User: The target is an ECF sigma factor, or possibly one domain of it: MAALCKSGYTMDTQHKAIRALLSSMAPTRAEEAVRRVGLPSDEETAVLAVDVHGRSCLQVAEQLYVSVDTVKRLRRSAYQKLQDEIYTTR

The starting binder is a nanobody: QLQLVESGGGLVQAGGSMRLSCAASGSIANYLMGWHRQAPGKQRELVAAIVGRGTYYDDSVKGRFTISRDNTKNTVYLQMNSLKVEDTAVYYCARLEADDDTVFNYWGQGTQVTVSS

Predicted structure:
Amino acid sequence: MAALCKSGYTMDTQHKAIRALLSSMAPTRAEEAVRRVGLPSDEETAVLAVDVHGRSCLQVAEQLYVSVDTVKRLRRSAYQKLQDEIYTTR
Amino acid sequence: QLQLVESGGGLVQAGGSMRLSCAASGSIANYLMGWHRQAPGKQRELVAAIVGRGTYYDDSVKGRFTISRDNTKNTVYLQMNSLKVEDTAVYYCARLEADDDTVFNYWGQGTQVTVSS
Repeated sequence: MAALCKSGYTMDTQHKAIRALLSSMAPTRAEEAVRRVGLPSDEETAVLAVDVHGRSCLQVAEQLYVSVDTVKRLRRSAYQKLQDEIYTTR
Repeated sequence: QLQLVESGGGLVQAGGSMRLSCAASGSIANYLMGWHRQAPGKQRELVAAIVGRGTYYDDSVKGRFTISRDNTKNTVYLQMNSLKVEDTAVYYCARLEADDDTVFNYWGQGTQVTVSS
């Protein structure tokens, strides 16, 4: 269970904060926040499934007929865009 | 074990202001810190969060609430202005954490905020 998305990759601090933020919102609020950004559809699907609804990267990879690494790459690309849009930076 | 202790809650009139504090027993410097609230019969909801220079606010409090922190005192603040009766809730401070495959949050005990009309 603890290694469902793990491949030895360690998320940086910014990506950990986005994951923590989305998981701390009610799912409806998190989904609204993600959809508001206007991500590419494959990135949006991956983030909503894993980071909002708590599905494993493996579950999502299996449903989408892609590799786990592909799911992780989609999420990483999404995080850069989410960070730019969700937080107000001073 | 990290401990978070909220203070500053109480009774306030609608339109008034209140400042909440959250003292941490350990470092907060590189962590996402948040304020959540839970009204009677409702689910706990994220109100505001801060990491580095970035802040997030729920739409219901944007423009009225300000989250800030003092890393040297390991303390997070929530300044609440223009308070409304619907802001009545128990407010919880949290350190919000995640890694590749898990999410783990540390919670304070909560402080009651009651806004009377």

Where do they meet?

Advisor: Numbering runs sequentially along each chain, without an antibody scheme. The binder's CDR1 and CDR3 lie against a target helix spanning Ala17 to Ser24. CDR2 touches that helix and the target loop around Tyr87 and Thr88, while binder Asp58 and Asp59 form salt bridges with target Arg29 and Arg36. All structures and outcomes here are computed, and none is confirmed by experiment.

User: Does mutating binder Thr102 to Ser give tighter binding than the starting design?

Advisor: No, predicted binding is essentially unchanged. Either CDR3 side chain only grazes target Arg19, so the methyl group seems dispensable. The starting design remains the incumbent, the best so far.

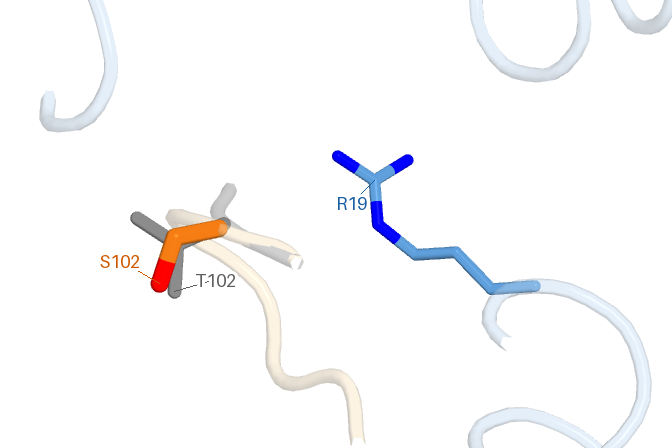
Thr102 to Ser beside target Arg19, with the old side chain gray, the new one orange and the target blue. The close-ups each come from a single predicted structure, whose polar contacts are dashed; some don't hold up in repeat predictions, and the text doesn't count them.

User: Give me a call on Ala98 to Phe: keep, cut, or indifferent?

Advisor: Cut; modelled binding worsens. This CDR3 residue still lies against target Arg19 and Ala20 and now reaches Lys16. However, binder Asp99 loses its backbone hydrogen bond to target Arg19, and binder Leu96 leaves target Ser24. The ring probably displaces the loop.

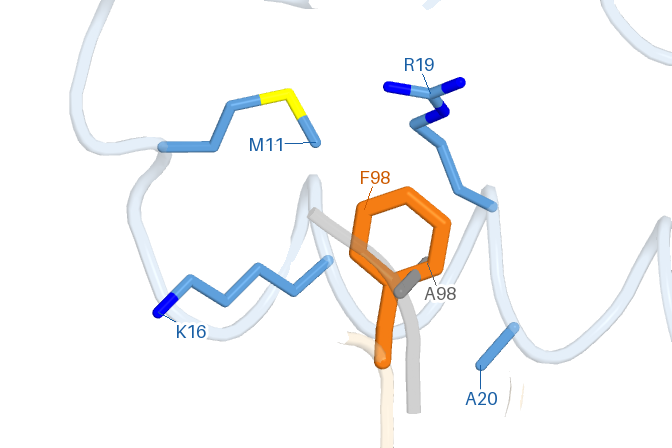
Ala98 to Phe, with target Lys16, Arg19 and Ala20.

User: True or false: Arg53 to Lys would outperform the incumbent.

Advisor: False, the two are predicted to tie. Both keep a positive charge in CDR2 and only brush target Thr88, Thr89 and Arg90.

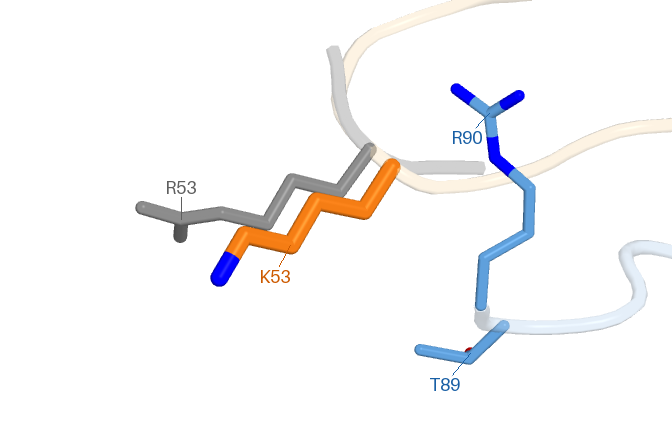
Arg53 to Lys, with target Thr89 and Arg90.

User: Does Gly54 to Ser tighten binding?

Advisor: Yes, it is predicted to bind more tightly. The CDR2 glycine hardly meets target Tyr87 and Thr88, whereas serine rests against Tyr87 and hydrogen bonds to Thr89. Binder Arg53 also gains a backbone hydrogen bond with target Arg90. A small polar side chain appears to suit this loop, and the design becomes the incumbent.

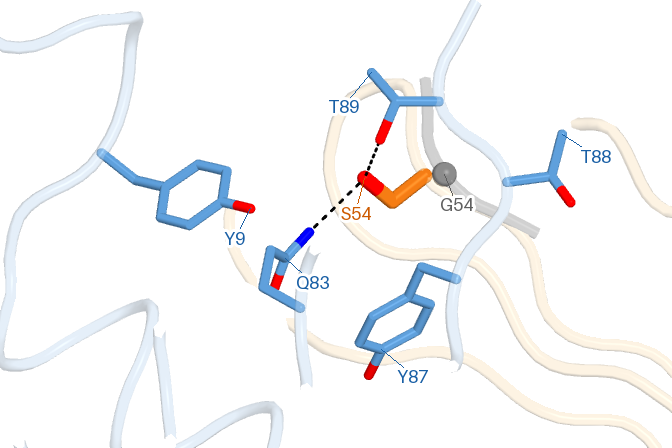
Gly54 to Ser, with target Tyr87, Thr88 and Thr89.

User: Keep or cut Tyr56 to Ala?

Advisor: Cut; predicted binding is far worse. The CDR2 tyrosine spans target Leu21, Met25, Ile86 and Tyr87. Alanine reaches only the last two, probably leaving a hydrophobic patch poorly covered. Binder His36, in the framework, also loses its hydrogen bond to the backbone of target Ser24.

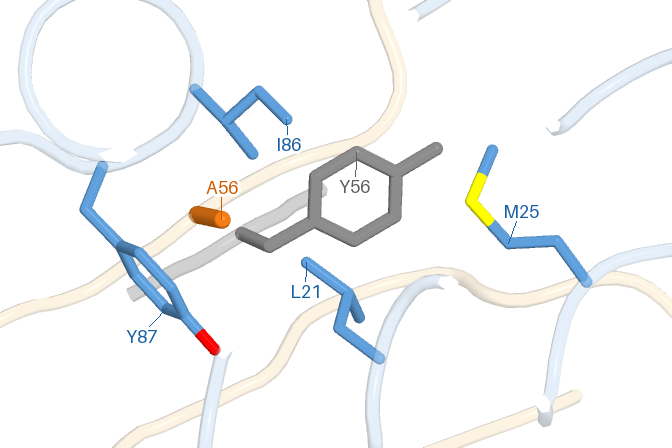
Tyr56 to Ala, with target Leu21, Met25, Ile86 and Tyr87.

User: True or false: Val103 to Pro would beat the incumbent.

Advisor: False, it is expected to underperform. Valine in CDR3 sits against target Ser23, while proline finds no lasting contact. The hydrogen bonds from binder His36 and Asp99 also disappear, perhaps because proline constrains the loop's backbone.

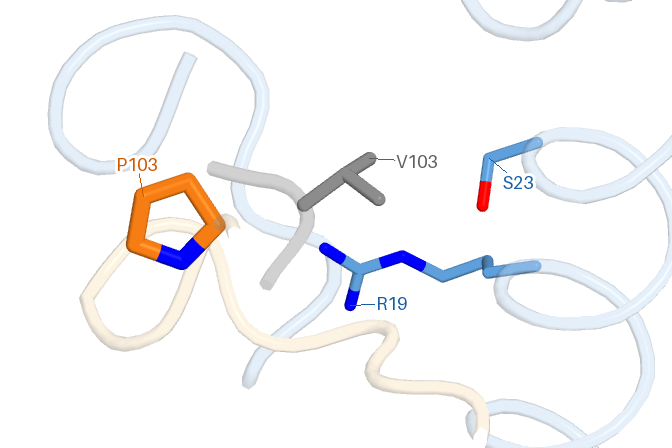
Val103 to Pro, with target Arg19 and Ser23.

User: Is binding tighter with Val103 to Thr?

Advisor: No, computed binding is about the same. Threonine only skims target Arg19 and Ser23, the binder's His36 bond goes, and binder Leu46 leaves target Met25. These losses do not explain a tie, though keeping valine's branched shape may help.

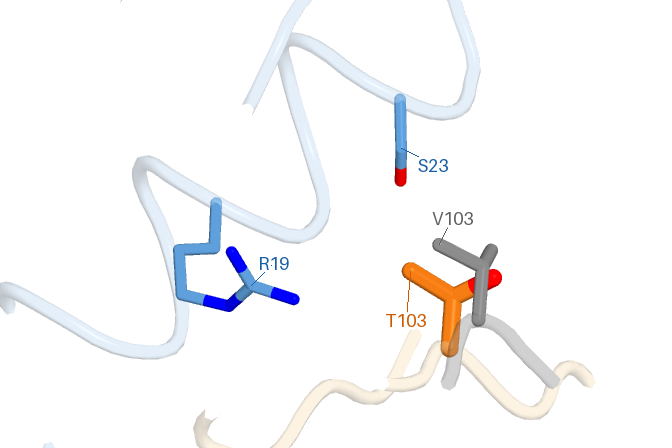
Val103 to Thr, with target Arg19 and Ser23.

User: What is your call on Ala49 to Gln?

Advisor: Cut; modelled binding falls sharply. The CDR2 alanine scarcely reaches target Leu21, while glutamine presses against it and hydrogen bonds to target Tyr87. But binder Leu32 loses both of those residues, and the binder's His36 bond goes. The longer side chain seems to crowd out existing contacts.

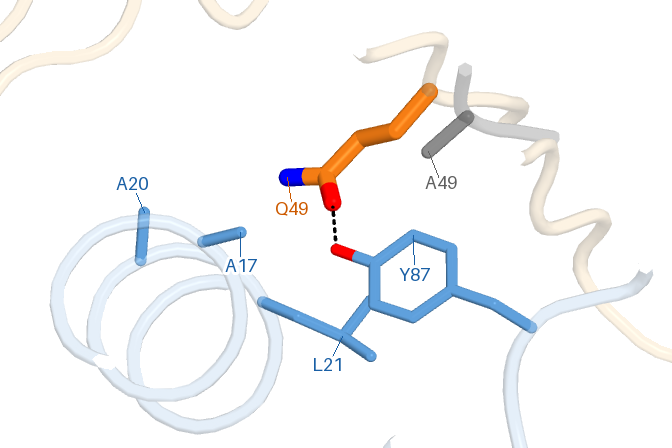
Ala49 to Gln, with target Leu21 and Tyr87.

User: True or false: Asp99 to Ile would do better than the incumbent.

Advisor: False, it is predicted to do far worse. The backbone hydrogen bond to target Arg19 vanishes with no stable contact in its place. Binder Ala98 also leaves target Ala20, and binder Leu32 leaves target Tyr87. A hydrophobic residue may be a poor substitute for an acid near this basic stretch of helix.

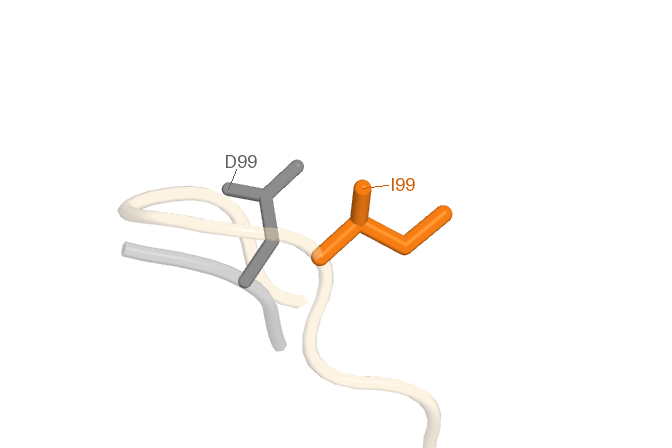
Asp99 to Ile, with no target residue close enough to show.

User: Does Asp101 to Tyr strengthen binding?

Advisor: No, predicted binding hardly moves. This CDR3 position trades a glancing contact with target Arg19 for packing against target Lys6, with no apparent net benefit. The incumbent still carries only Gly54 to Ser.

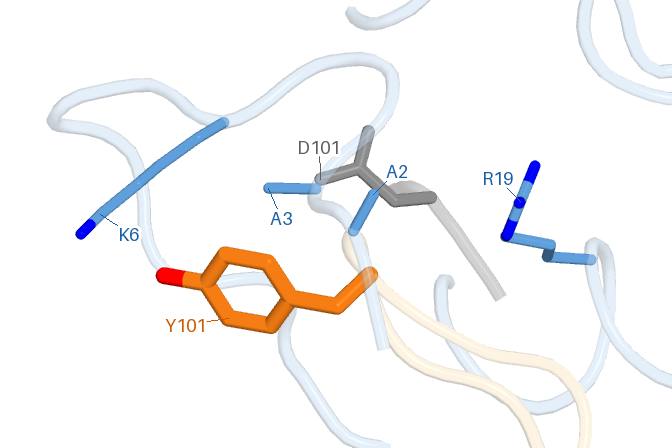
Asp101 to Tyr, with target Lys6 and Arg19.

User: Keep or cut Arg53 to Gly together with Ser54 to Gly?

Advisor: Cut; computed binding worsens. Binder position 53 keeps its backbone bond with target Arg90, but position 54 gives up its packing against target Tyr87 and its bond to Thr89. Binder His36, Leu46 and Leu96 also lose contacts at target Ser24 and Met25. This design alone cannot apportion the blame.

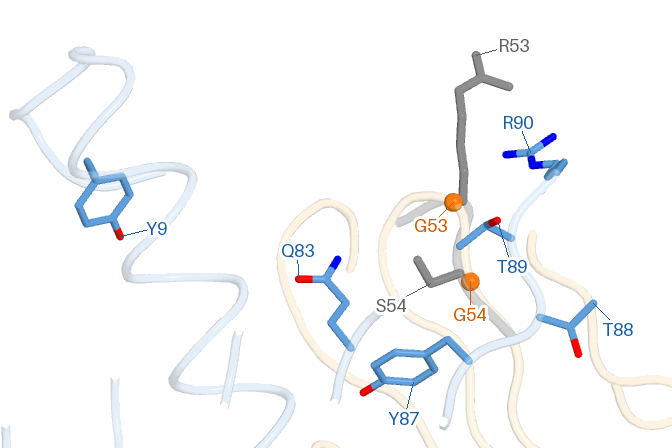
Arg53 to Gly and Ser54 to Gly, with target Tyr87 through Arg90.

User: True or false: Arg53 to Gly alone would outperform the incumbent.

Advisor: True, it is predicted to, and it becomes the incumbent. Binder Leu32 gains packing against target Ala17, as does binder Tyr57 against target Thr88. Yet the bonds to target Arg90 and Thr89 go, along with some packing at Ile86 and Tyr87, so the contacts do not clearly explain the gain. This design differs from the previous one only by binder Ser54, which shows that serine helps even without its hydrogen bond.

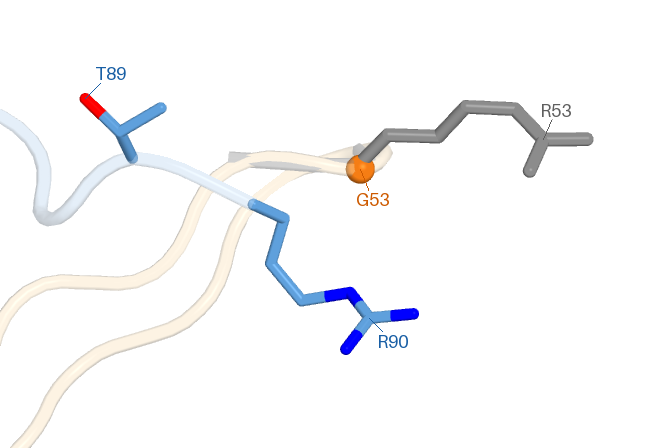
Arg53 to Gly, with target Thr89 and Arg90.

User: Does Ala98 to Asp bind more tightly than this incumbent?

Advisor: No; predicted binding is much weaker. Aspartate forms a salt bridge with target Arg19 and swaps Ala20 for Lys16 as a packing partner. The binder shifts, gaining some contacts but losing its Asp99 backbone bond and Tyr57 packing. As with phenylalanine, the likely problem is size.

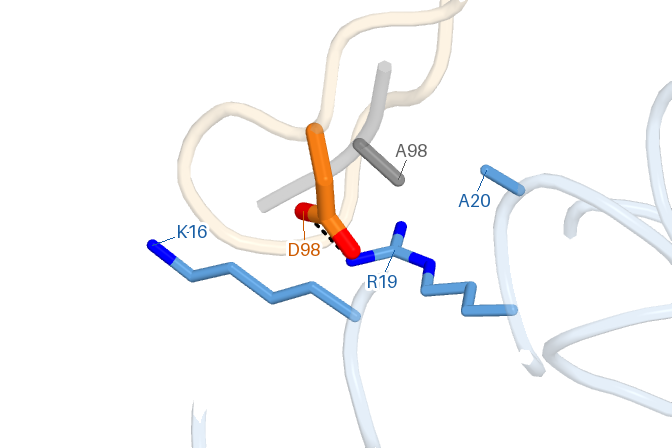
Ala98 to Asp, with target Lys16, Arg19 and Ala20.

User: Asp99 to Asn: keep, cut, or indifferent?

Advisor: Cut; modelled binding is far worse. The backbone bond to target Arg19 survives and other contacts appear, although binder Tyr57 loses its packing against target Thr88. That hardly accounts for the drop. Since isoleucine and asparagine both remove the negative charge, attraction to target Lys16 and Arg19 plausibly matters.

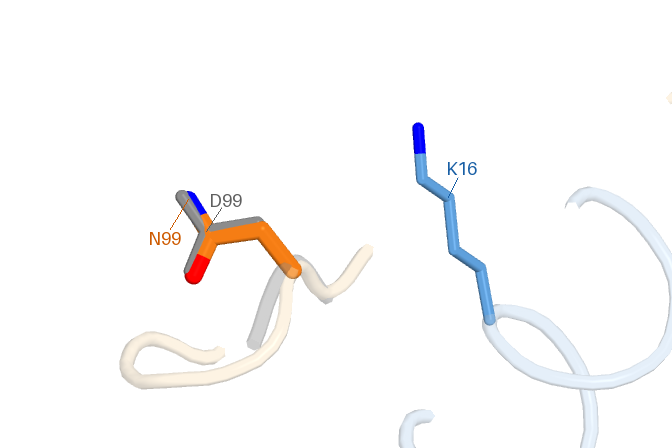
Asp99 to Asn, with target Lys16.

User: True or false: Thr102 to Gly with Asn105 to His would beat the incumbent.

Advisor: True, predicted binding improves, and both CDR3 mutations are kept. Asparagine has no stable contact, whereas histidine lies against target Ala20 and Ser24 and hydrogen bonds to Ser23. Glycine gives up a faint touch on target Arg19. Binder Asp99 now meets target Lys16, and binder Asp100 forms a salt bridge with target Arg75, though binder Val103 loosens from target Ser23. Histidine may anchor the loop while glycine lets it settle, but neither is tested alone.

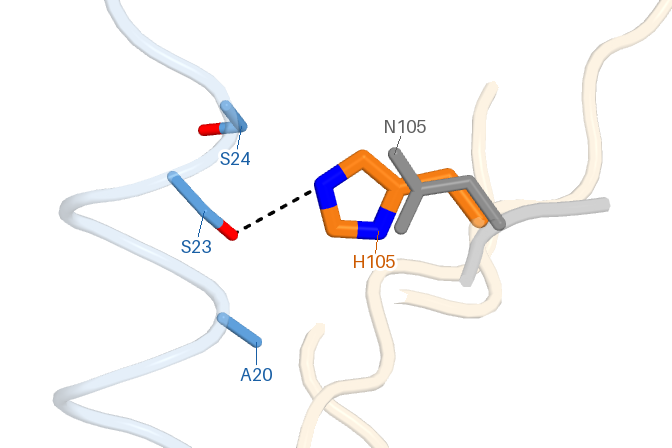
Asn105 to His, with target Ala20, Ser23 and Ser24.

User: Does Tyr57 to Phe with Val103 to Pro tighten binding?

Advisor: No; binding is expected to weaken. The CDR2 tyrosine has packing and a backbone hydrogen bond with target Thr88, which phenylalanine merely grazes. Proline gains contact with target Ser23, but the salt bridges to target Arg29 and Arg75 disappear, as does binder Asp99's contact with target Lys16. Proline hurts in an earlier design too, so the missing hydroxyl cannot be singled out.

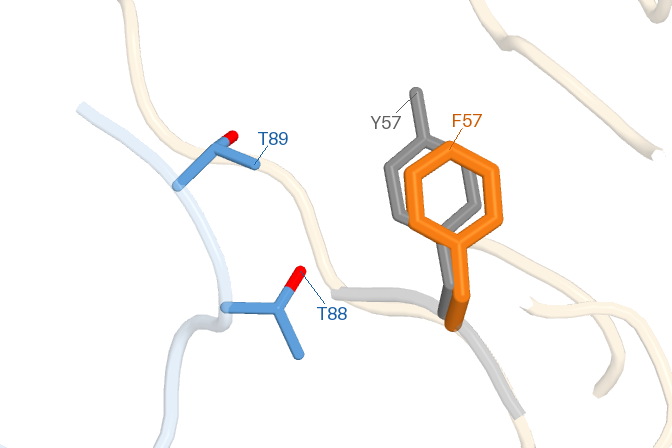
Tyr57 to Phe, with target Thr88 and Thr89.

User: Which design is best overall?

Advisor: The incumbent, carrying Arg53 to Gly, Gly54 to Ser, Thr102 to Gly and Asn105 to His: QLQLVESGGGLVQAGGSMRLSCAASGSIANYLMGWHRQAPGKQRELVAAIVGGSTYYDDSVKGRFTISRDNTKNTVYLQMNSLKVEDTAVYYCARLEADDDGVFHYWGQGTQVTVSS

It is predicted to bind far better than the start, and its interface is modelled with confidence.

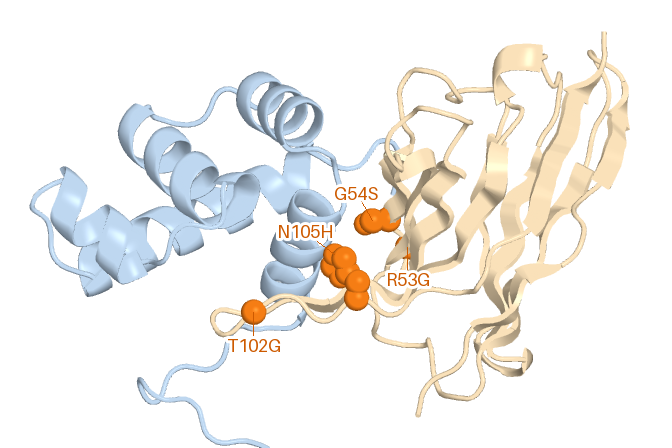
The final complex, with the target pale blue, the binder pale orange and the changed side chains as orange spheres.

User: What does this target want from a binder?

Advisor: The predictions favor hydrophobic cover for target Ala17, Ala20, Leu21, Met25 and Tyr87, supplied by binder Leu32, Val51 and the large ring of Tyr56. Along the target's Tyr87 and Thr88, they favor binder Gly53 beside a small polar Ser54, with backbone hydrogen bonds from Thr55 and Tyr57.

They also favor acids facing the target's basic residues: binder Asp99 has the strongest support, while Asp58, Asp59 and Asp100 form salt bridges. Binder His105 against the helix is favored in combination with Gly102.

In the binder, they argue against enlarging Ala49 or Ala98, trimming Tyr56, neutralizing Asp99 or placing proline at 103. A new hydrogen bond or salt bridge can accompany weaker predicted binding when existing contacts are displaced.